User: A loop glutamate on my target, a mannose-6-phosphate isomerase type II C-terminal domain-containing protein from unclassified Pelagibacteraceae, meets both CDR2 and CDR3 of a nanobody design.

The target is MSKLVKRPWGTYTVLAKSKDFLLKKITVLPEGVLSYQSHNYRSEHWIIIEGKATVIINNRTYYKSENENIFIPKKAKHRVINESAKKKLVIIEVQTGTKFLESDIKRYSDIYGRNN

The starting nanobody is EVQLVESGGRLVRTGGSLRLSCAASGYDASLLGSGWFRQAPGKEREVVAAIRLSNGRTWYADSVKGRFTISRDNAKNTVYLQMNSLKPEDTAVYYCARAAFVSPRNTGPGFFDYWGQGTQVTVSS

The predicted pose of the binder on its target:
């Protein structure tokens, strides 16, 4: 059973999880900005389902469109931005690694005031 | 880390023009927004102009629209503020700043992570 989780930048839903992986659907509102963050125990594979993503990984900028993908290694600092003023951005994220906990998130910058 | 240095502030007469520069050093590709702010004595710091570094789109406070132009030079990692038709009420310390992202809703000072030290602009009558 999936539960919608609301955040200032949009929403996410956990679609499936096991000890081996966690699958999320992430929806980023127009002009939504996720925190610049890292995590120690998981990598993330993102597939762009709808919209266009501006992705920052370790101070490099990548632009990804529908049906493209990007890999985010463990410990990499990363952020996604939806630069569109009108269209939502939808990402399917597969987390891989040893732990899939929100407490594994280290935030370096968050425009909505969720520091640490 | 990222350091911002403003230059170009000085005394000018009403109706004059002035160009401010903001050079950034250090590397931070995650900072896709820049802005100019100003603070007059006894006033709160207010946005003057903002620019999205990824695409060049700009926004301006109503009080400066049509008189000021923000621009960028990506090769020099520098952002400029061209100020024309200056008025005494433009007298302030001008600060440049960088943020992850700028939009019409995200131009307040709380959305900016990095700030310069400021440069004084004084407009005499």
């Amino acid at each position: 059973m999936s539960k919608l989780v609301k955040r200032p930048w949009g929403t996410y839903t956990v679609l499936a999880k096991s000890k081996d992986f966690l699958l999320k659907k992430i929806t980023v509102l127009p002009e939504g900005v996720l925190s610049y963050q890292s995590h120690n125990y998981r990598s993330e594979h993102w597939i762009i389902i709808e919209g266009k993503a501006t992705v920052i990984i370790n101070n490099r900028t990548y632009y990804k469109s529908e049906n493209e993908n990007i890999f985010i290694p463990k410990k990499a600092k990363h952020r996604v931005i939806n630069e569109s003023a009108k269209k939502k951005l939808v990402i399917i994220e597969v987390q891989t690694g040893t732990k899939f906990l929100e407490s594994d998130i280290k935030r370096y910058s968050d425009i909505y005031g969720r520091n640490n | 880390e990222v350091q911002l240095v403003e230059s170009g502030g000085r005394l000018v007469r009403t109706g004059g023009s002035l160009r401010l520069s903001c050079a950034a050093s250090g590397y931070d590709a995650s900072l896709l927004g820049s802005g100019w702010f100003r603070q007059a004595p006894g006033k709160e710091r207010e946005v003057v102009a903002a620019i999205r570094l990824s695409n060049g789109r700009t926004w301006y406070a109503d009080s400066v629209k049509g008189r000021f132009t923000i621009s960028r030079d990506n090769a020099k990692n520098t952002v400029y503020l061209q100020m024309n038709s200056l008025k005494p009420e433009d007298t302030a310390v001008y600060y440049c700043a960088r943020a992850a992202f700028v939009s019409p809703r995200n131009t307040g000072p709380g959305f900016f992570d990095y700030w310069g030290q400021g440069t004084q602009v004084t407009v005499s009558s």

Advisor: That glutamate is target E83, with each chain numbered sequentially rather than by an antibody scheme. All structures here, and all gains or losses in binding, are computed rather than measured. Each mutant is made from the best nanobody so far, the template.

User: Binder S54 in CDR2 hydrogen-bonds to target E83, and F101 in CDR3 lies against target E31, V33, I81 and E83. Is predicted binding preserved, improved or reduced following S54D/F101M?

Advisor: Greatly reduced, so the template stays. No reliable complex emerges. Aspartate may repel target E83, and methionine may cover less surface than the ring.

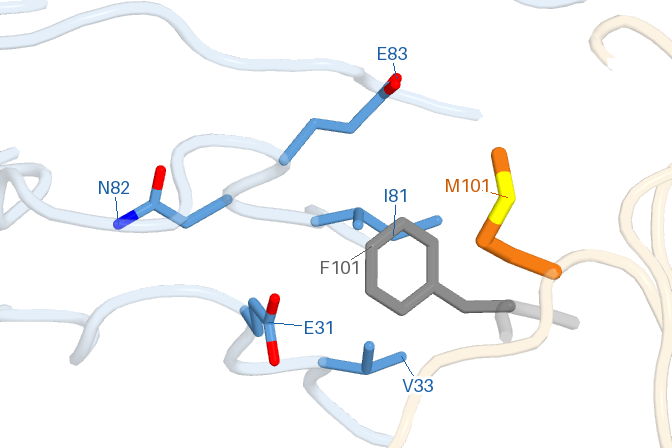
F101M, with the old side chain gray, the new one orange, and target E31, V33, I81 and E83 blue. Dashes in these pictures mark polar contacts in a single prediction; only those that persist from model to model count as bonds in the text.

User: S30 in CDR1 rests on target Y36 and I56, while N55 in CDR2 grazes target E83. With S30N/N55L, should we expect improvement?

Advisor: Yes, improvement is expected, and this becomes the template. N30 keeps target Y36 and hydrogen-bonds to R79, while L55 lies against target Y63 and E83. CDR1 also gains backbone hydrogen bonds to target N59, though binder S103 and D113 lose contacts. Either the amide's reach or leucine's nonpolar surface could be responsible.

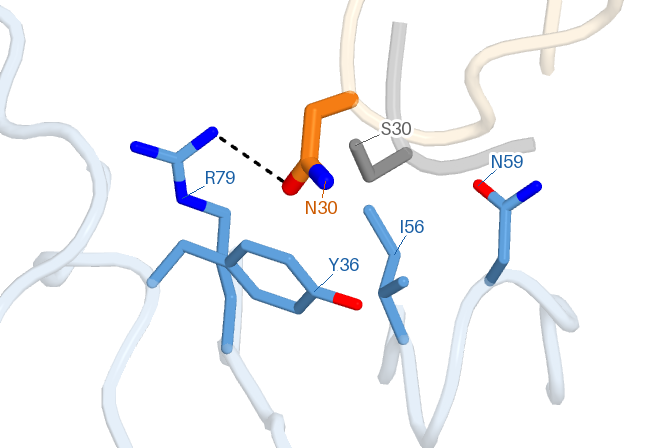
S30N beside target Y36, I56, N59 and R79.

User: N30F/L55R replaces those same residues, which touch target Y36, R79, Y63 and E83. Which way does predicted binding move?

Advisor: Sharply downward. The complex is too uncertain to read, but phenylalanine cannot hydrogen-bond as N30 does, and arginine puts charge where leucine packs.

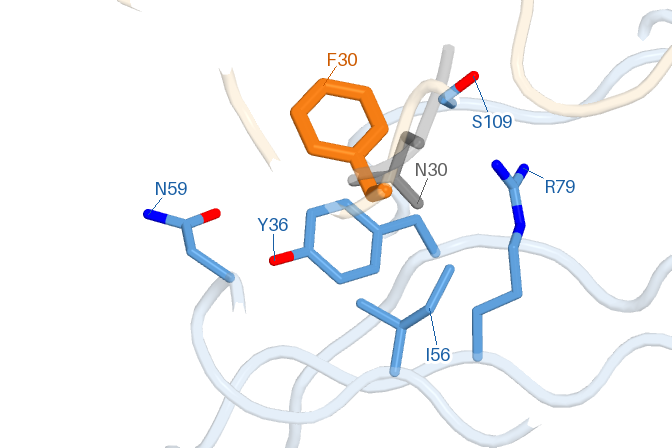
N30F near target Y36, I56 and R79.

User: D28 brushes target N59. S54 now touches target Y63, with a backbone hydrogen bond, besides bonding to E83. True or false: D28G/S54F would outperform the template.

Advisor: False, it is predicted to underperform badly, with no dependable placement. Phenylalanine may crowd the serine's site, and glycine may loosen CDR1.

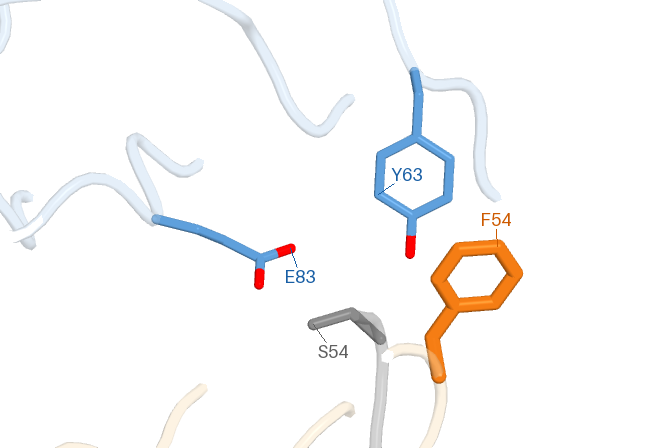
S54F beside target Y63 and E83.

User: R57 forms a salt bridge with target E31, and F101 covers the target patch around V33 and I81. How does binding fare following R57I/F101N?

Advisor: It is predicted to fall steeply. No convincing complex forms, plausibly because a charge pair and a hydrophobic ring disappear together.

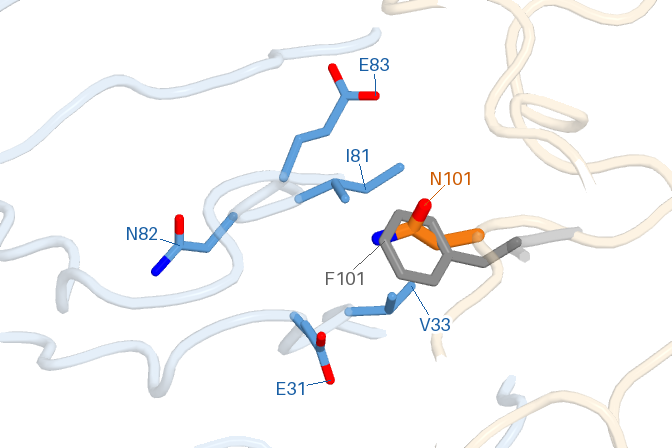
F101N near target E31, V33, I81 and E83.

User: A29 sits against target I56 and N59, with a backbone bond to the latter, and S54 engages target Y63 and E83. Should A29S/S54V help?

Advisor: No, expect a large decline. Without a trustworthy structure, I can only infer that losing the hydroxyl at binder position 54, or adding one near target I56, is costly.

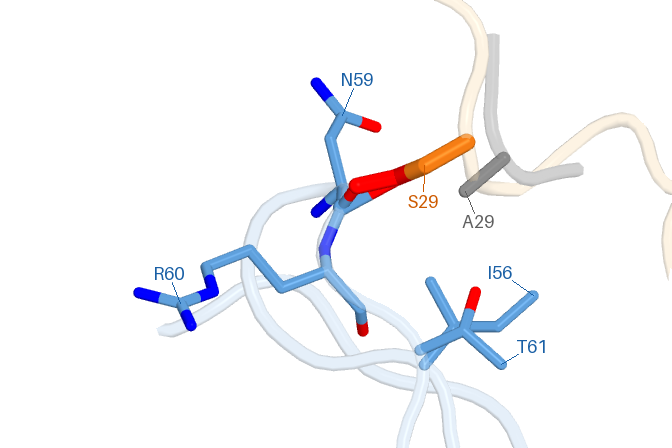
A29S among target I56, N59, R60 and T61.

User: Y27 touches target N59 and makes a backbone bond to it, while S54 and L55 meet target Y63 and E83. What direction is predicted for Y27P/S54T/L55V?

Advisor: Downward: binding deteriorates greatly. P27 has no lasting contact, T54 retains only the bond to target E83, and V55 hardly reaches that glutamate. Proline may distort CDR1, and valine seems too short to replace leucine.

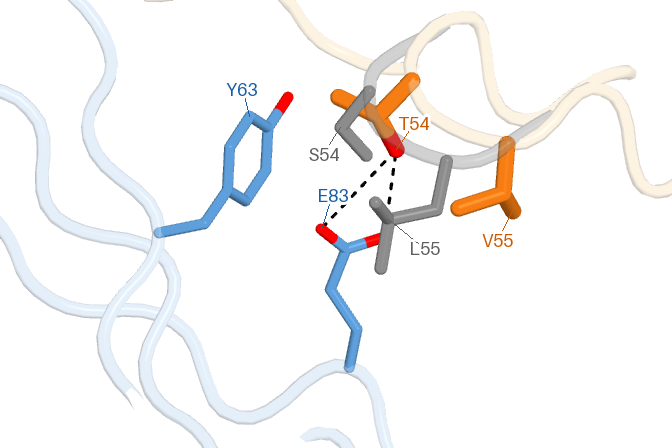
S54T and L55V beside target Y63 and E83.

User: R52 forms salt bridges with target E31 and E83 and bonds to the E83 backbone. R57 also pairs with target E31. True or false: R52N/R57I would beat the template.

Advisor: False, its predicted binding is far weaker. N52 still hydrogen-bonds to target E83, but I57 disengages and CDR2 stops packing against target Y63. Removing positive charge beside the glutamates is the likely cost.

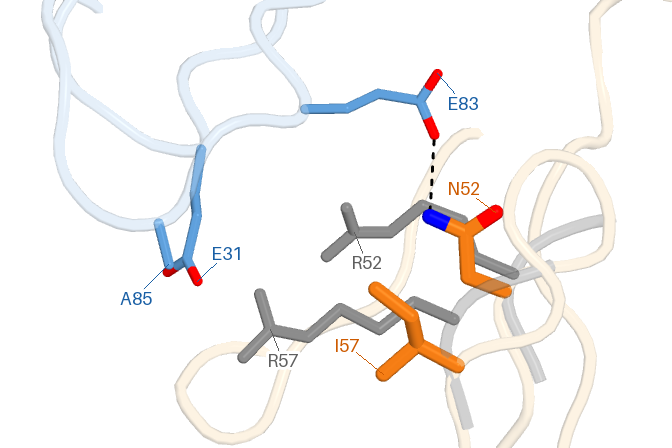
R52N and R57I near target E31, E83 and A85.

User: Y27 meets target N59, L55 target Y63 and E83, and F101 the target's V33 patch. Does Y27F/L55I/F101M preserve, improve or reduce predicted binding?

Advisor: It reduces it. F27 keeps only the backbone bond, I55 and S54 lose target Y63, and M101 reaches target E31 and V33 but not I81 or E83. Shape seems to matter even when hydrophobic character is retained.

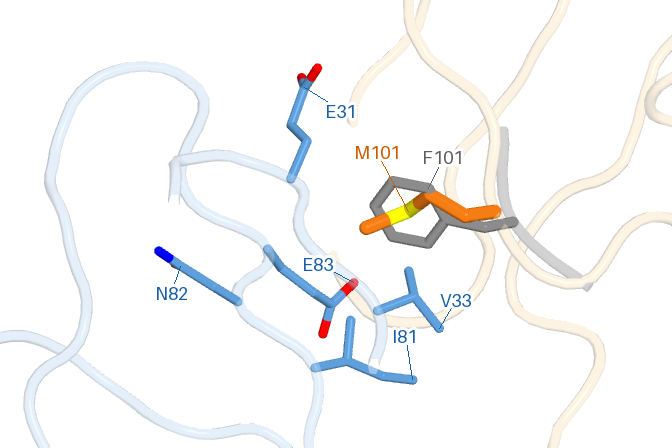
F101M among target E31, V33, I81 and E83.

User: With R52 bridging the target glutamates, and S54 and L55 on target Y63 and E83, should we expect R52Q/S54T/L55N to improve the binder?

Advisor: No, expect a decline. Q52 and N55 only skim target E83, and T54 bonds to it without holding Y63. Lost charge pairing and lost packing probably both contribute.

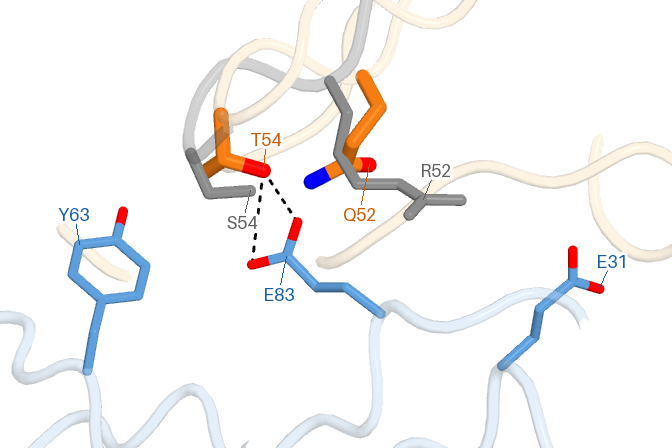
S54T and R52Q near target E31, Y63 and E83.

User: Y27L/S54N alters residues touching target N59, Y63 and E83. Which way does binding go?

Advisor: Far downward, by prediction. L27 scarcely meets target N59, N54 hydrogen-bonds to target Y63 but not E83, and N30 loses its bond to target R79. Contacts gained elsewhere suggest that the loops shift without making up the loss.

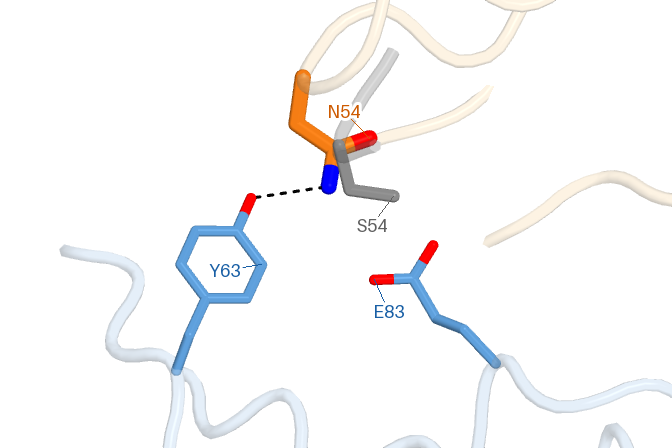
S54N beside target Y63 and E83.

User: S54 holds target Y63 and E83, while A100 in CDR3 only just reaches target I111. True or false: S54T/A100M would outperform the template.

Advisor: True, it is predicted to, and both mutations carry forward. Binder T54 keeps serine's contacts and M100 settles against target I111, although F101 loses target E83. Methionine's longer nonpolar chain is a plausible source of the gain, but neither mutation is tested alone.

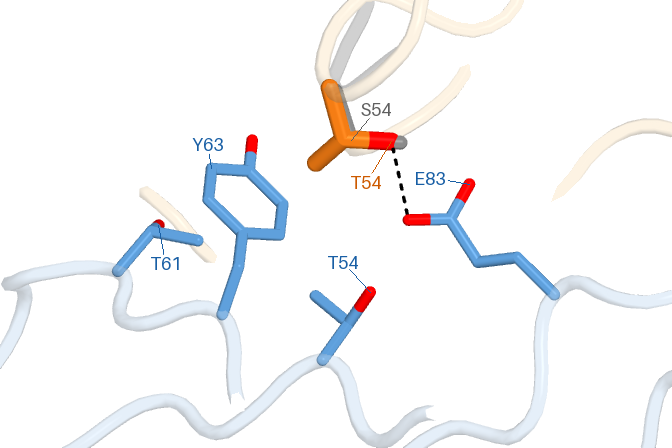
Binder S54T with the target's T54, T61, Y63 and E83.

User: L55 lies on target Y63 and E83, and M100 on target I111. Is predicted binding preserved, improved or reduced following L55N/M100A?

Advisor: Greatly reduced. Both restored residues make only glancing contact, and binder T54 loses its backbone bond to target Y63. That bond is also missing with valine or isoleucine at binder position 55, so leucine may steady its neighbour.

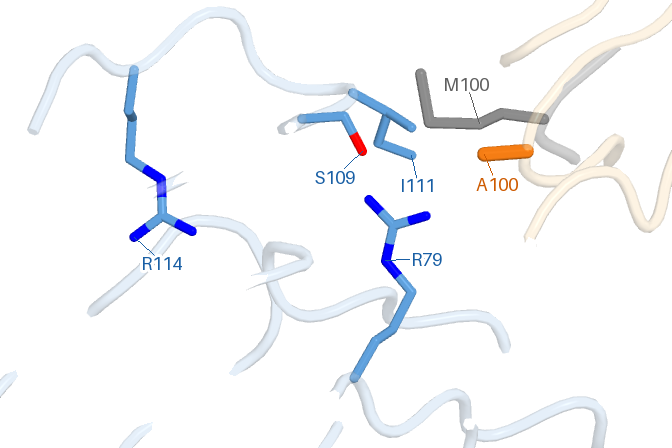
M100A near target R79, S109, I111 and R114.

User: A29 fits against target I56 and N59, R52 pairs with the glutamates, and R57 now just brushes target E31 and A85. Should A29L/R52Y/R57F improve things?

Advisor: No, expect a severe decline. The nanobody finds no clear position. These aromatic rings cannot form salt bridges, and leucine may overfill alanine's space.

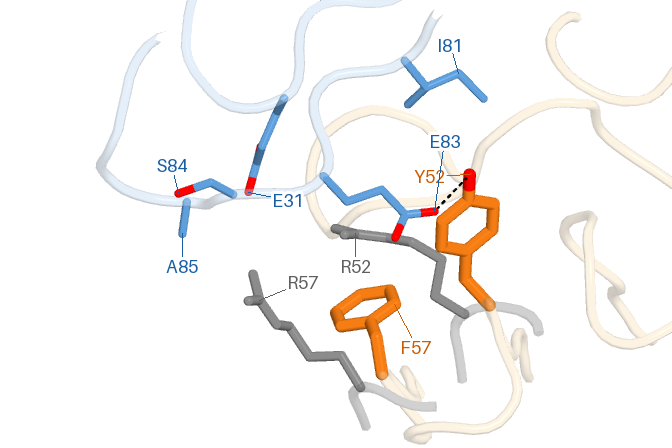
R52Y and R57F near target E31, I81, E83 and A85.

User: R57 lightly touches target E31 and A85, P104 in CDR3 grazes target E31, and D113 has no stable partner. What direction is predicted for R57K/P104R/D113A?

Advisor: Upward: binding improves, making this the template. None of the new residues touches the target consistently, so contacts do not explain the gain. A more positive net charge might suit the target glutamates.

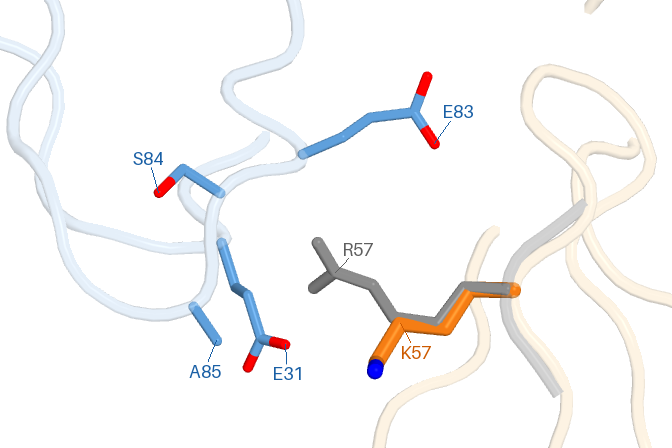
R57K near target E31, E83, S84 and A85.

User: Which design is best overall?

Advisor: The one carrying S30N/S54T/N55L/R57K/A100M/P104R/D113A, which has a confidently modelled interface and is predicted to bind far better than the start.

Its sequence is EVQLVESGGRLVRTGGSLRLSCAASGYDANLLGSGWFRQAPGKEREVVAAIRLTLGKTWYADSVKGRFTISRDNAKNTVYLQMNSLKPEDTAVYYCARAMFVSRRNTGPGFFAYWGQGTQVTVSS

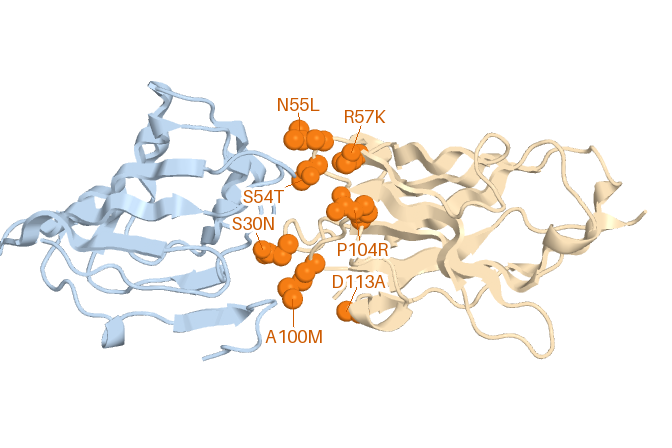
The whole final complex, with the target pale blue, the binder pale orange, and side chains that differ from the start as orange spheres.

User: What does this target want from a binder?

Advisor: In CDR2, the predictions favor arginine at 52 for target E31 and E83, plus a small hydroxyl side chain at 54 and leucine at 55 for target Y63 and E83. In CDR1, they favor Y27 and a small A29 along target N59, N30 bonding to target R79, and L32 on target I81. In CDR3, they favor a long nonpolar M100 on target I111 and an aromatic F101 over target V33 and I81.

They disfavor removing the charge at binder position 52, adding bulk at 29 or 30, giving up the hydroxyl at 54, and replacing Y27, L55 or F101. Every mutant combines mutations, so these preferences for single positions remain inferences.